A glutamate on the first strand of the target, an archaeal secondary thiamine-phosphate synthase enzyme, stands out in this site: the starting minibinder pairs with its backbone, packs against it and meets its charge. All structures and binding outcomes here are computed predictions, and none comes from an experiment.

Target sequence: MKLKIETSKRIELIDITQEAQEEVRISGIQEGICIISARHTTAGIIINENESGLKEDILNLLERLVPPGAGYKHDRIDNNADAHLKAVLLGTSETLPVVQGKLELGTWQSIFFAEMDGPRQRTVNLTILKIA

Starting binder, 71 residues: DNDEEEDAEIRAQIESMSVRRIERNGETYWHATVRFKDGDVALGQGGPDATAEEVLARMRRMLRRALRRQQ

The predicted pose of the binder on its target:
């Protein structure tokens, strides 16, 4: 199934945990694997805590590691090399077990769609596979 | 007129809609979620200062654009 996300900032984290859990519930799969994949080179999927200070710290870390306009060669074409590199650092997919009809998440784990070059319309694929 | 016809076509494809308020450390933001009858889901987010109505209006524009381009 596809999750279509309207992003509103150049860089932001959007918590998609509830949407992913709902898809697992609808699938009826009790034991399996869920693959959550962004279909873009300038966006990522991460798992961490949905706490406002930590979300700011994550985005600030990415800005410090990959500042925009730092002489990147790709900026000769699209002027968004920082977004591509941030996506490389984050990764574009996450894989989670499905156990007893739910995503196997710890109490403080949320699934984030990470926008690095917004605002845009983005697509995340959710693929749920039964085991056994 | 075209917008009204497109809005009616979009509504015919919708299975459910929800708006959810999310609180974090004294700040509020909004998720608007639309489930389509084909199983796809659309998600929009409003910032701390956005109203639910503003989030839904943004979602309507996104859905209208998506309908025009799916075909």

That glutamate is Glu6. The binder's third strand runs alongside it, with Val41 and Leu43 making backbone hydrogen bonds to target Lys2, Lys4 and Glu6. Met62 and Arg65 reach Glu6 from the binder's second helix, while binder Arg20 and Arg35 form salt bridges with Glu19 and Glu23 on a target helix. Each mutant is built from and compared with the reference, the best design so far.

The first mutant carries R24K on the binder's first strand, where Arg24 only grazes target Asn50. The mutation likely makes a tighter binder than the starting design, by prediction. Lys24 forms a salt bridge with target Asp15, rests against Asn50 and hydrogen bonds to Ser110. Its compact amine seems to fit among these polar groups better than arginine's broad tip. R24K is carried forward.

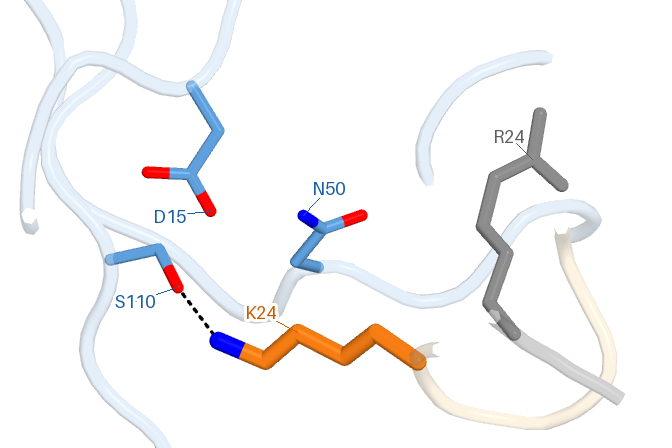
R24K beside target Asp15, Asn50 and Ser110, with the old side chain in gray laid onto the new pose, the new one in orange and target residues in blue. Only one of the repeated predictions is pictured each time, with dashes for its possible hydrogen bonds; the text counts only contacts that most of the models share.

R20L, N25Y, R35N and V41D come together. Binder Arg20 and Arg35 pair with target Glu19 and Glu23, loop residue Asn25 bonds to the backbone of target Asn50, and Val41 lies against target Met1 and Leu3. If we introduce these mutations, we can expect far looser binding. No reliable bound arrangement emerges. Losing salt bridges while placing a carboxylate on a nonpolar patch could explain this, though no single mutation can be blamed.

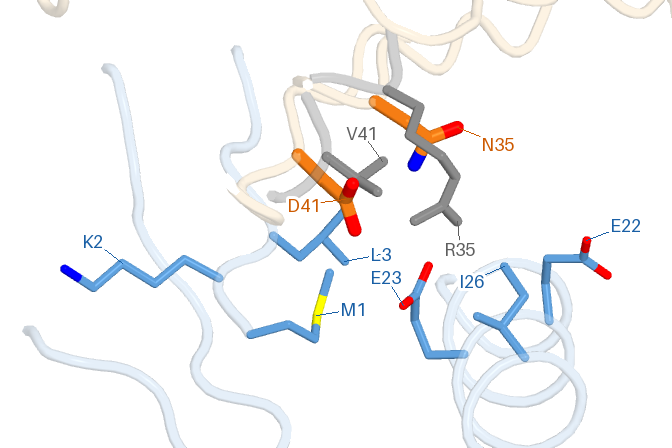
V41D and R35N laid onto the earlier pose, with target Met1, Lys2, Leu3, Glu22, Glu23 and Ile26.

The binder is next changed by E27H and V55R. Its second-strand Glu27 pairs with target Lys55, while Val55 in its second helix has no lasting target contact. What follows for predicted binding is impairment, and the binder's placement becomes uncertain. Histidine probably gives up the salt bridge, and arginine may disturb the binder's own packing.

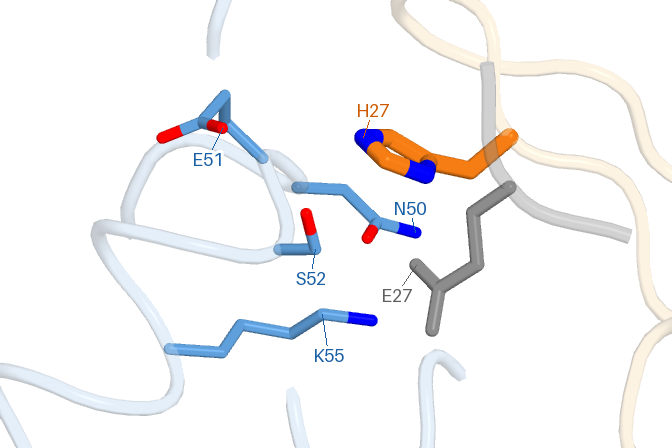
E27H with target Asn50, Glu51, Ser52 and Lys55.

Another mutant combines E27V with the third-strand mutations G39H, V41W and Q45Y. Binder Glu27 pairs with target Lys55, Gly39 skims Met1, Val41 covers Met1 and Leu3, and Gln45 leans on Ile14. The computed verdict is a large loss. There is no dependable complex to inspect, but so much added bulk may keep the strands from pairing.

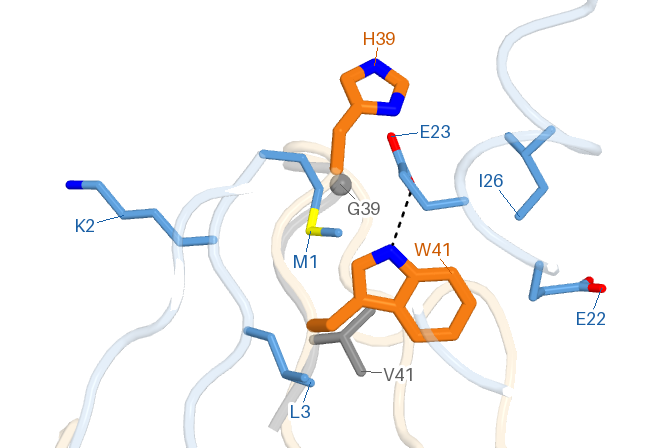
V41W and G39H with target Met1, Lys2, Leu3, Glu22, Glu23 and Ile26.

Y29R and L43R replace binder Tyr29, which hydrogen bonds from the second strand to target Asn50, and Leu43, which sits against target Ile5 and Glu19. Relative to the reference, they make a much looser binder in the prediction. No convincing pose remains. Despite the acidic neighbors, an arginine at binder position 43 may be costly to bury, although the lost tyrosine could also matter.

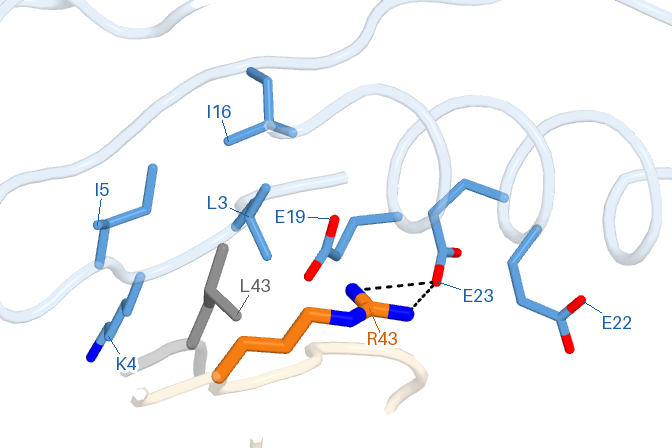
L43R with target Leu3, Lys4, Ile5, Ile16, Glu19, Glu22 and Glu23.

N25H, D40E, L43A and R58K spread across the interface. Binder Asn25 and Asp40 bond to the target backbone at Asn50 and Lys2, Leu43 contacts target Ile5 and Glu19, and Arg58 on the second helix pairs with target Glu6. With these mutations, we can expect much weaker binding. The binder cannot be placed with confidence. D40E and R58K preserve charge, so a gap left by alanine is a plausible cause, though it is not tested alone.

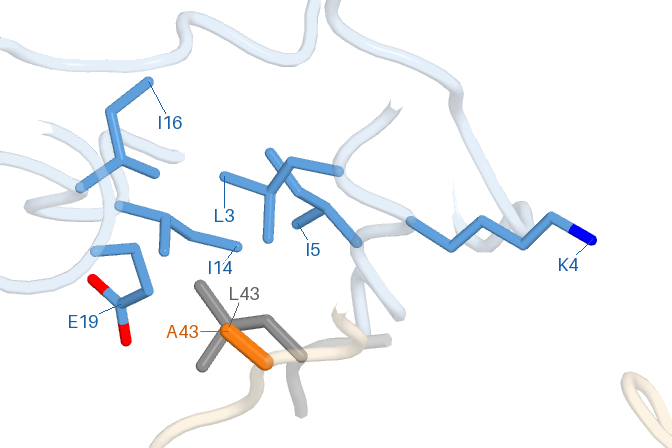
L43A with target Leu3, Lys4, Ile5, Ile14, Ile16 and Glu19.

The binder is then changed by N25G, removing the loop side chain that bonds to the backbone of target Asn50. The predicted result is enhanced binding. Gly25 uses its own backbone to hydrogen bond with target Ser52, including the serine's main chain. Glycine's flexibility may let the turn settle against this target loop with less strain. N25G joins R24K in the reference.

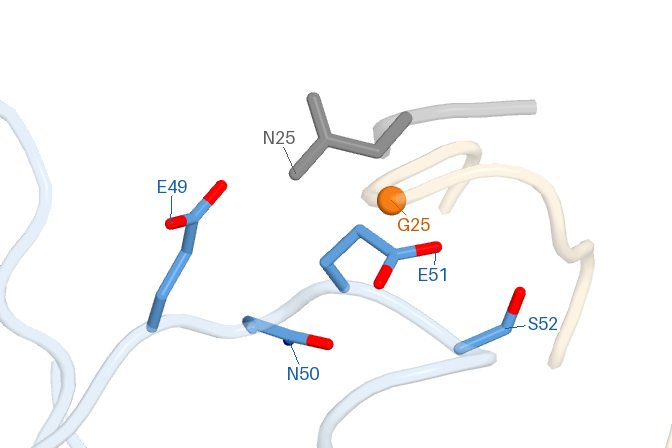
N25G with target Glu49, Asn50, Glu51 and Ser52.

Y29H and M62K alter binder Tyr29, which bonds to target Asn50, and Met62, which rests on target Glu6 and makes a backbone hydrogen bond to Gln121. The verdict on modelled binding is a loss. His29 has no persistent partner, perhaps because it is too short. Lys62 stays against Glu6 and forms a salt bridge, but the Gln121 bond disappears. Neither that bridge nor a new backbone bond from binder Gly25 to target Asn50 appears to repay the losses.

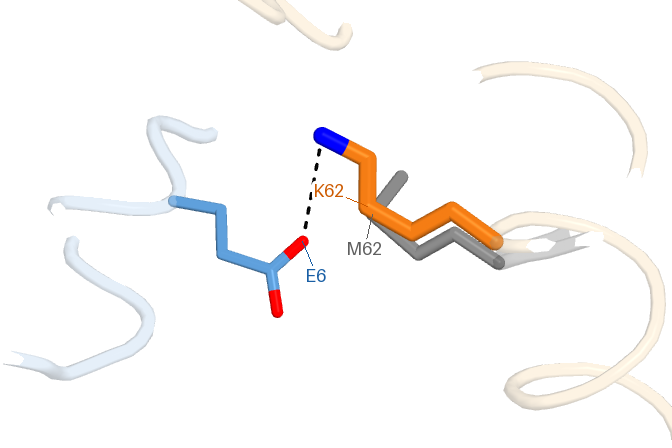
M62K with target Glu6, the old binder laid onto the new pose.

The next mutant holds R35S, G39K, Q45V and R58H. Binder Arg35 pairs with target Glu23 and Gln45 contacts Ile14, while binder Gly39 brushes target Met1 and Glu23, and Arg58 brushes Glu6 and Ser8. The set is predicted to make a far looser binder than the reference. With no trustworthy pose the cause stays open, though serine cannot replace the salt bridge to Glu23.

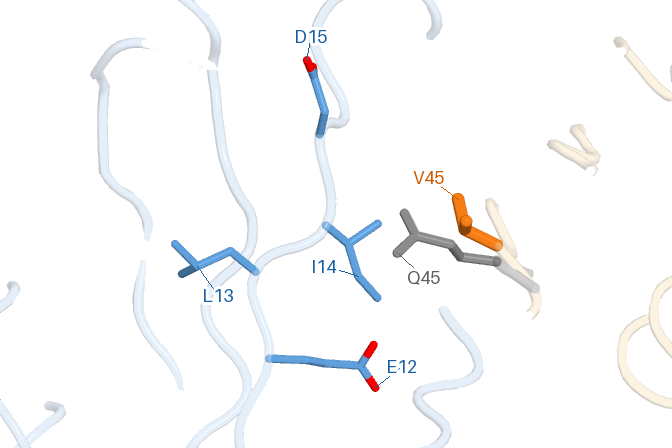
Q45V laid onto the earlier pose, with target Glu12, Leu13, Ile14 and Asp15.

R58N alone shortens the binder arginine that lightly touches target Glu6 and Ser8. If we introduce it, predicted binding holds about steady. Asn58 makes no lasting target contact, which suggests that the arginine contributes little in this reference. The mutation is not kept.

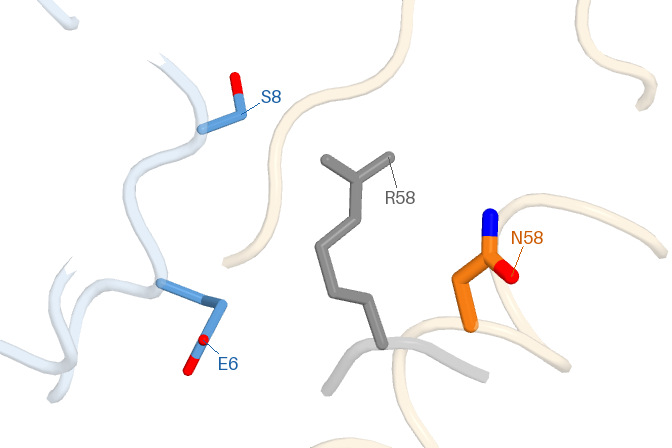
R58N with target Glu6 and Ser8.

V41N changes the binder at the strand valine that covers target Met1 and Leu3. What follows is impairment of computed binding. Asn41 keeps the backbone pairing and the Met1 contact and adds a hydrogen bond to target Glu23, but it loses Leu3. Binder Arg69 also comes close to the like-charged target Lys4. The position seems to need nonpolar packing more than another hydrogen bond.

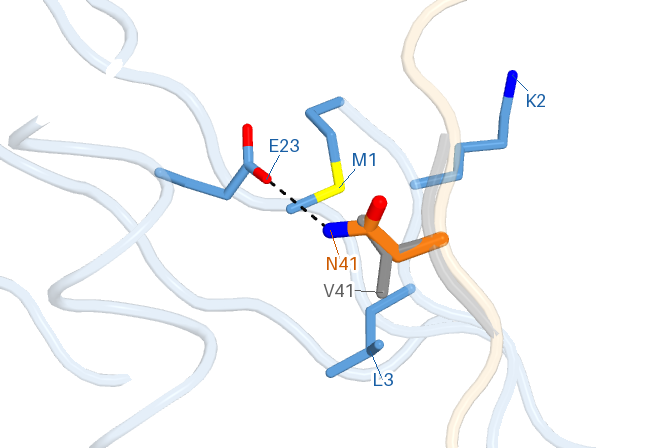
V41N with target Met1, Lys2, Leu3 and Glu23.

R35H accompanies A42W, L43N and G44R, which rewrite the middle of the binder's third strand. Arg35 pairs with target Glu23, Leu43 joins the strands and touches target Glu19, and Ala42 and Gly44 just reach target Lys4 and Glu6. The predicted verdict is a large loss, with no well-defined complex. A polar residue at 43 between bulky neighbors may disrupt the strand pairing, and the Glu23 bridge is probably lost too.

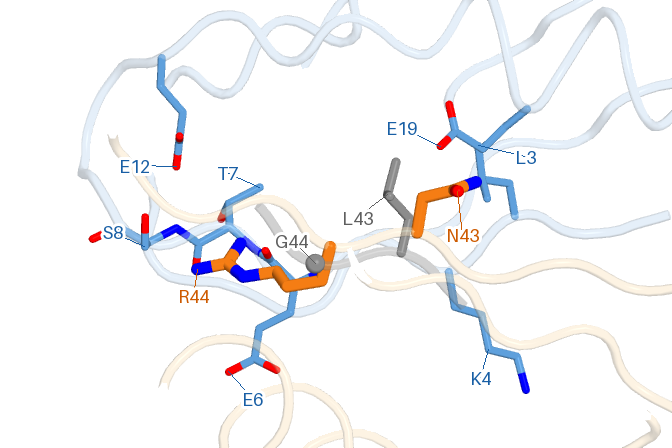
L43N and G44R laid onto the earlier pose, with target Leu3, Lys4, Glu6, Thr7, Ser8, Glu12 and Glu19.

E27D and G44L change binder Glu27, which touches target Ser52 and pairs with Lys55, and Gly44, which skims target Glu6. Together they are expected to make a tighter binder than the reference. Asp27 retains the glutamate's contacts, Leu44 packs against Glu6, and binder Arg69 gains a hydrogen bond to target Gln121. Added packing with the charge pair preserved is a reasonable explanation, but the contributions cannot be separated. Both mutations are carried forward.

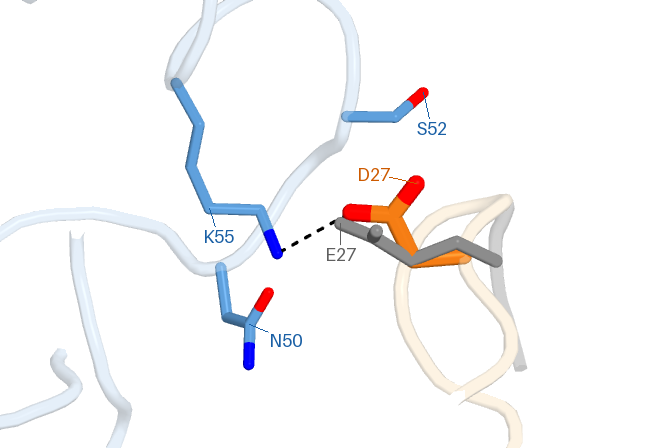
E27D with target Asn50, Ser52 and Lys55.

A42S adds a hydroxyl to the binder's third-strand alanine, which is in marginal contact with target Lys4. If we make this mutation, we can expect essentially unchanged binding. Ser42 is just as marginal, and its hydroxyl apparently finds no target partner. The reference keeps alanine.

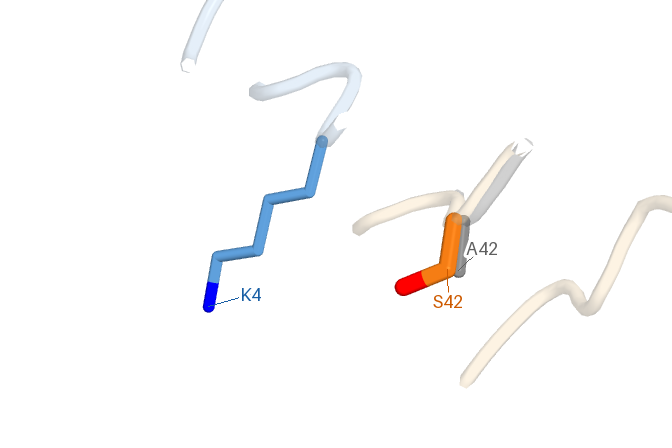
A42S with target Lys4.

The binder's second helix is changed by A66L, at an alanine with no stable target contact. What follows for modelled binding is enhancement. Leu66 reaches target Lys4, and binder Met62 now also lies against target Ile5. Lysine has a long hydrocarbon stem, and leucine probably helps by covering it. A66L enters the reference.

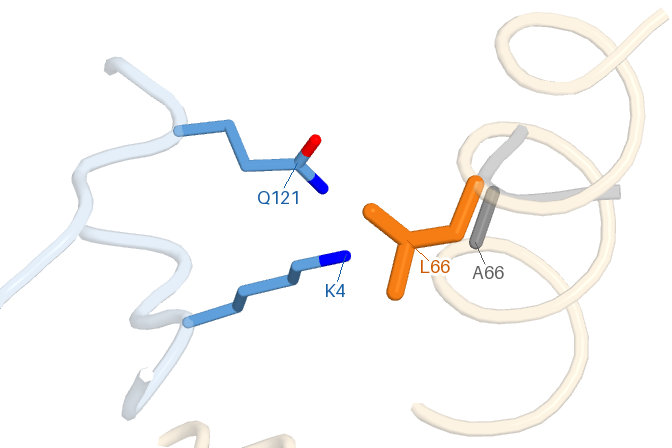
A66L with target Lys4 and Gln121.

G25N, R35K, D40N and R69E form the next mutant. Binder Gly25 bonds to target Ser52, Arg35 engages Glu23 and Ile26, Asp40 holds Lys2, and Arg69 bonds to Gln121. The computed verdict is a loss. Asn25 keeps the Ser52 bonds, so they do not require glycine, and adds contacts with target Asn50 and Glu51. Asn40 still holds Lys2, but Lys35 loses the salt bridge and Glu69 has no steady partner.

Elsewhere, binder Gly26 gains a bond to target Ser52, binder Lys24 loses target Ser110, and target Glu19 trades its contacts with binder Arg20 and Leu43 for His31 and Thr33. The interface appears to shift, and the broken salt bridges may outweigh the additions.

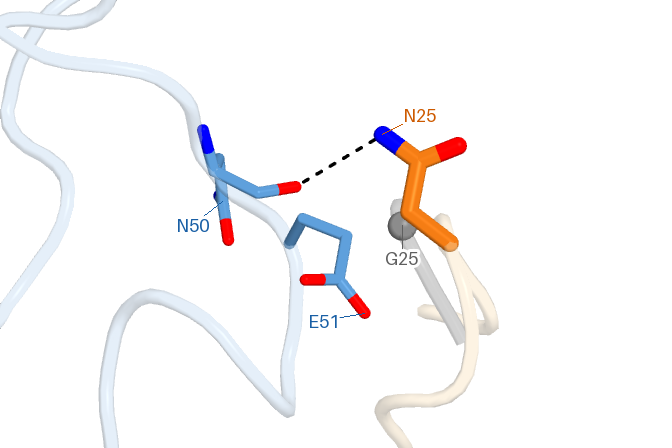
G25N with target Asn50 and Glu51.

V19I, T33V, L43M and M62F span the binder's sheet and second helix. Val19 has no regular target contact, Thr33 grazes target Glu19, Leu43 touches target Ile5 and Glu19, and Met62 lies over target Lys4, Ile5 and Glu6. The mutations are predicted to make a tighter binder than the reference. Met43 keeps its predecessor's contacts and extends to target Leu3 and Ile16, Phe62 adds target Gln121, and Val33 settles on Glu19, while Ile19 stays out of the interface. Binder His31 now meets target Asp15, and Arg58 regains its bridge to Glu6. Fuller nonpolar packing is the likely reason, with no one mutation isolated. All four are kept.

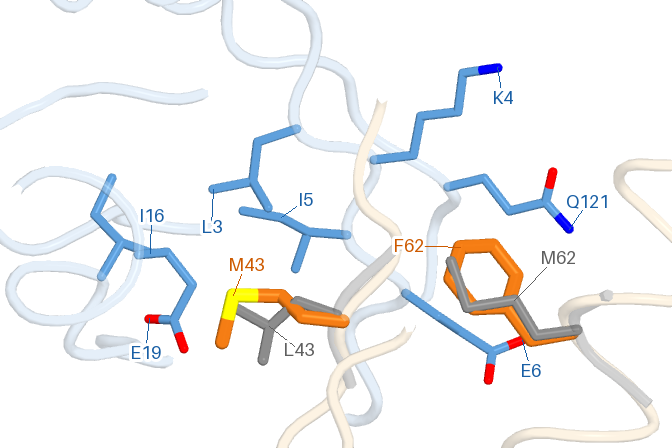
L43M and M62F with target Leu3, Lys4, Ile5, Glu6, Ile16, Glu19 and Gln121.

This mutant is the best design overall, with a confidently modelled interface and far better predicted binding than the start. It carries V19I, R24K, N25G, E27D, T33V, L43M, G44L, M62F and A66L.

Final binder: DNDEEEDAEIRAQIESMSIRRIEKGGDTYWHAVVRFKDGDVAMLQGGPDATAEEVLARMRRFLRRLLRRQQ

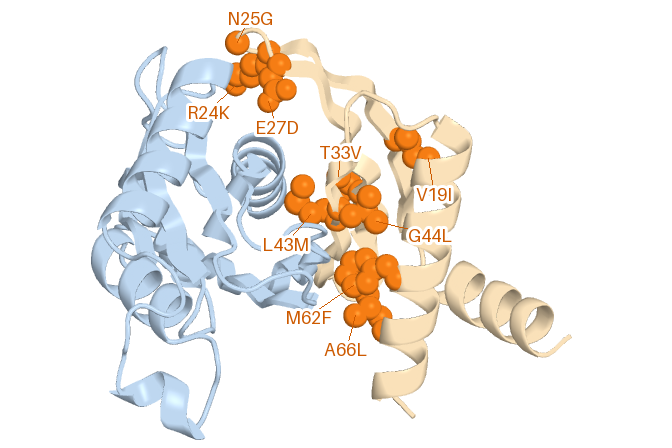
The whole final complex, with the target in pale blue, the binder in pale orange and side chains that differ from the start as orange spheres.

The predictions favor a binder strand paired with the backbone of target Lys2, Lys4 and Glu6 and supported by nonpolar side chains. That means valine at binder position 41 against target Met1 and Leu3, and leucine or methionine at 43 between the target's strand and helix. Leucine at binder 66 helps by itself, while Val33, Leu44 and Phe62 are supported only in combination. Around this core, the favored binder has Lys24 for target Asp15 and Ser110 and Gly25 beside target Ser52. It also retains Arg20 and Arg35 for target Glu19 and Glu23, an acid at 27 for target Lys55, and Tyr29 for target Asn50.

Serine at binder 42 and asparagine at 58 make little predicted difference where tried. The clearest thing to avoid is a polar side chain at 41. Combined mutants also argue against a very bulky residue there, a small, polar or charged one at 43, and the removal of the surrounding salt bridges.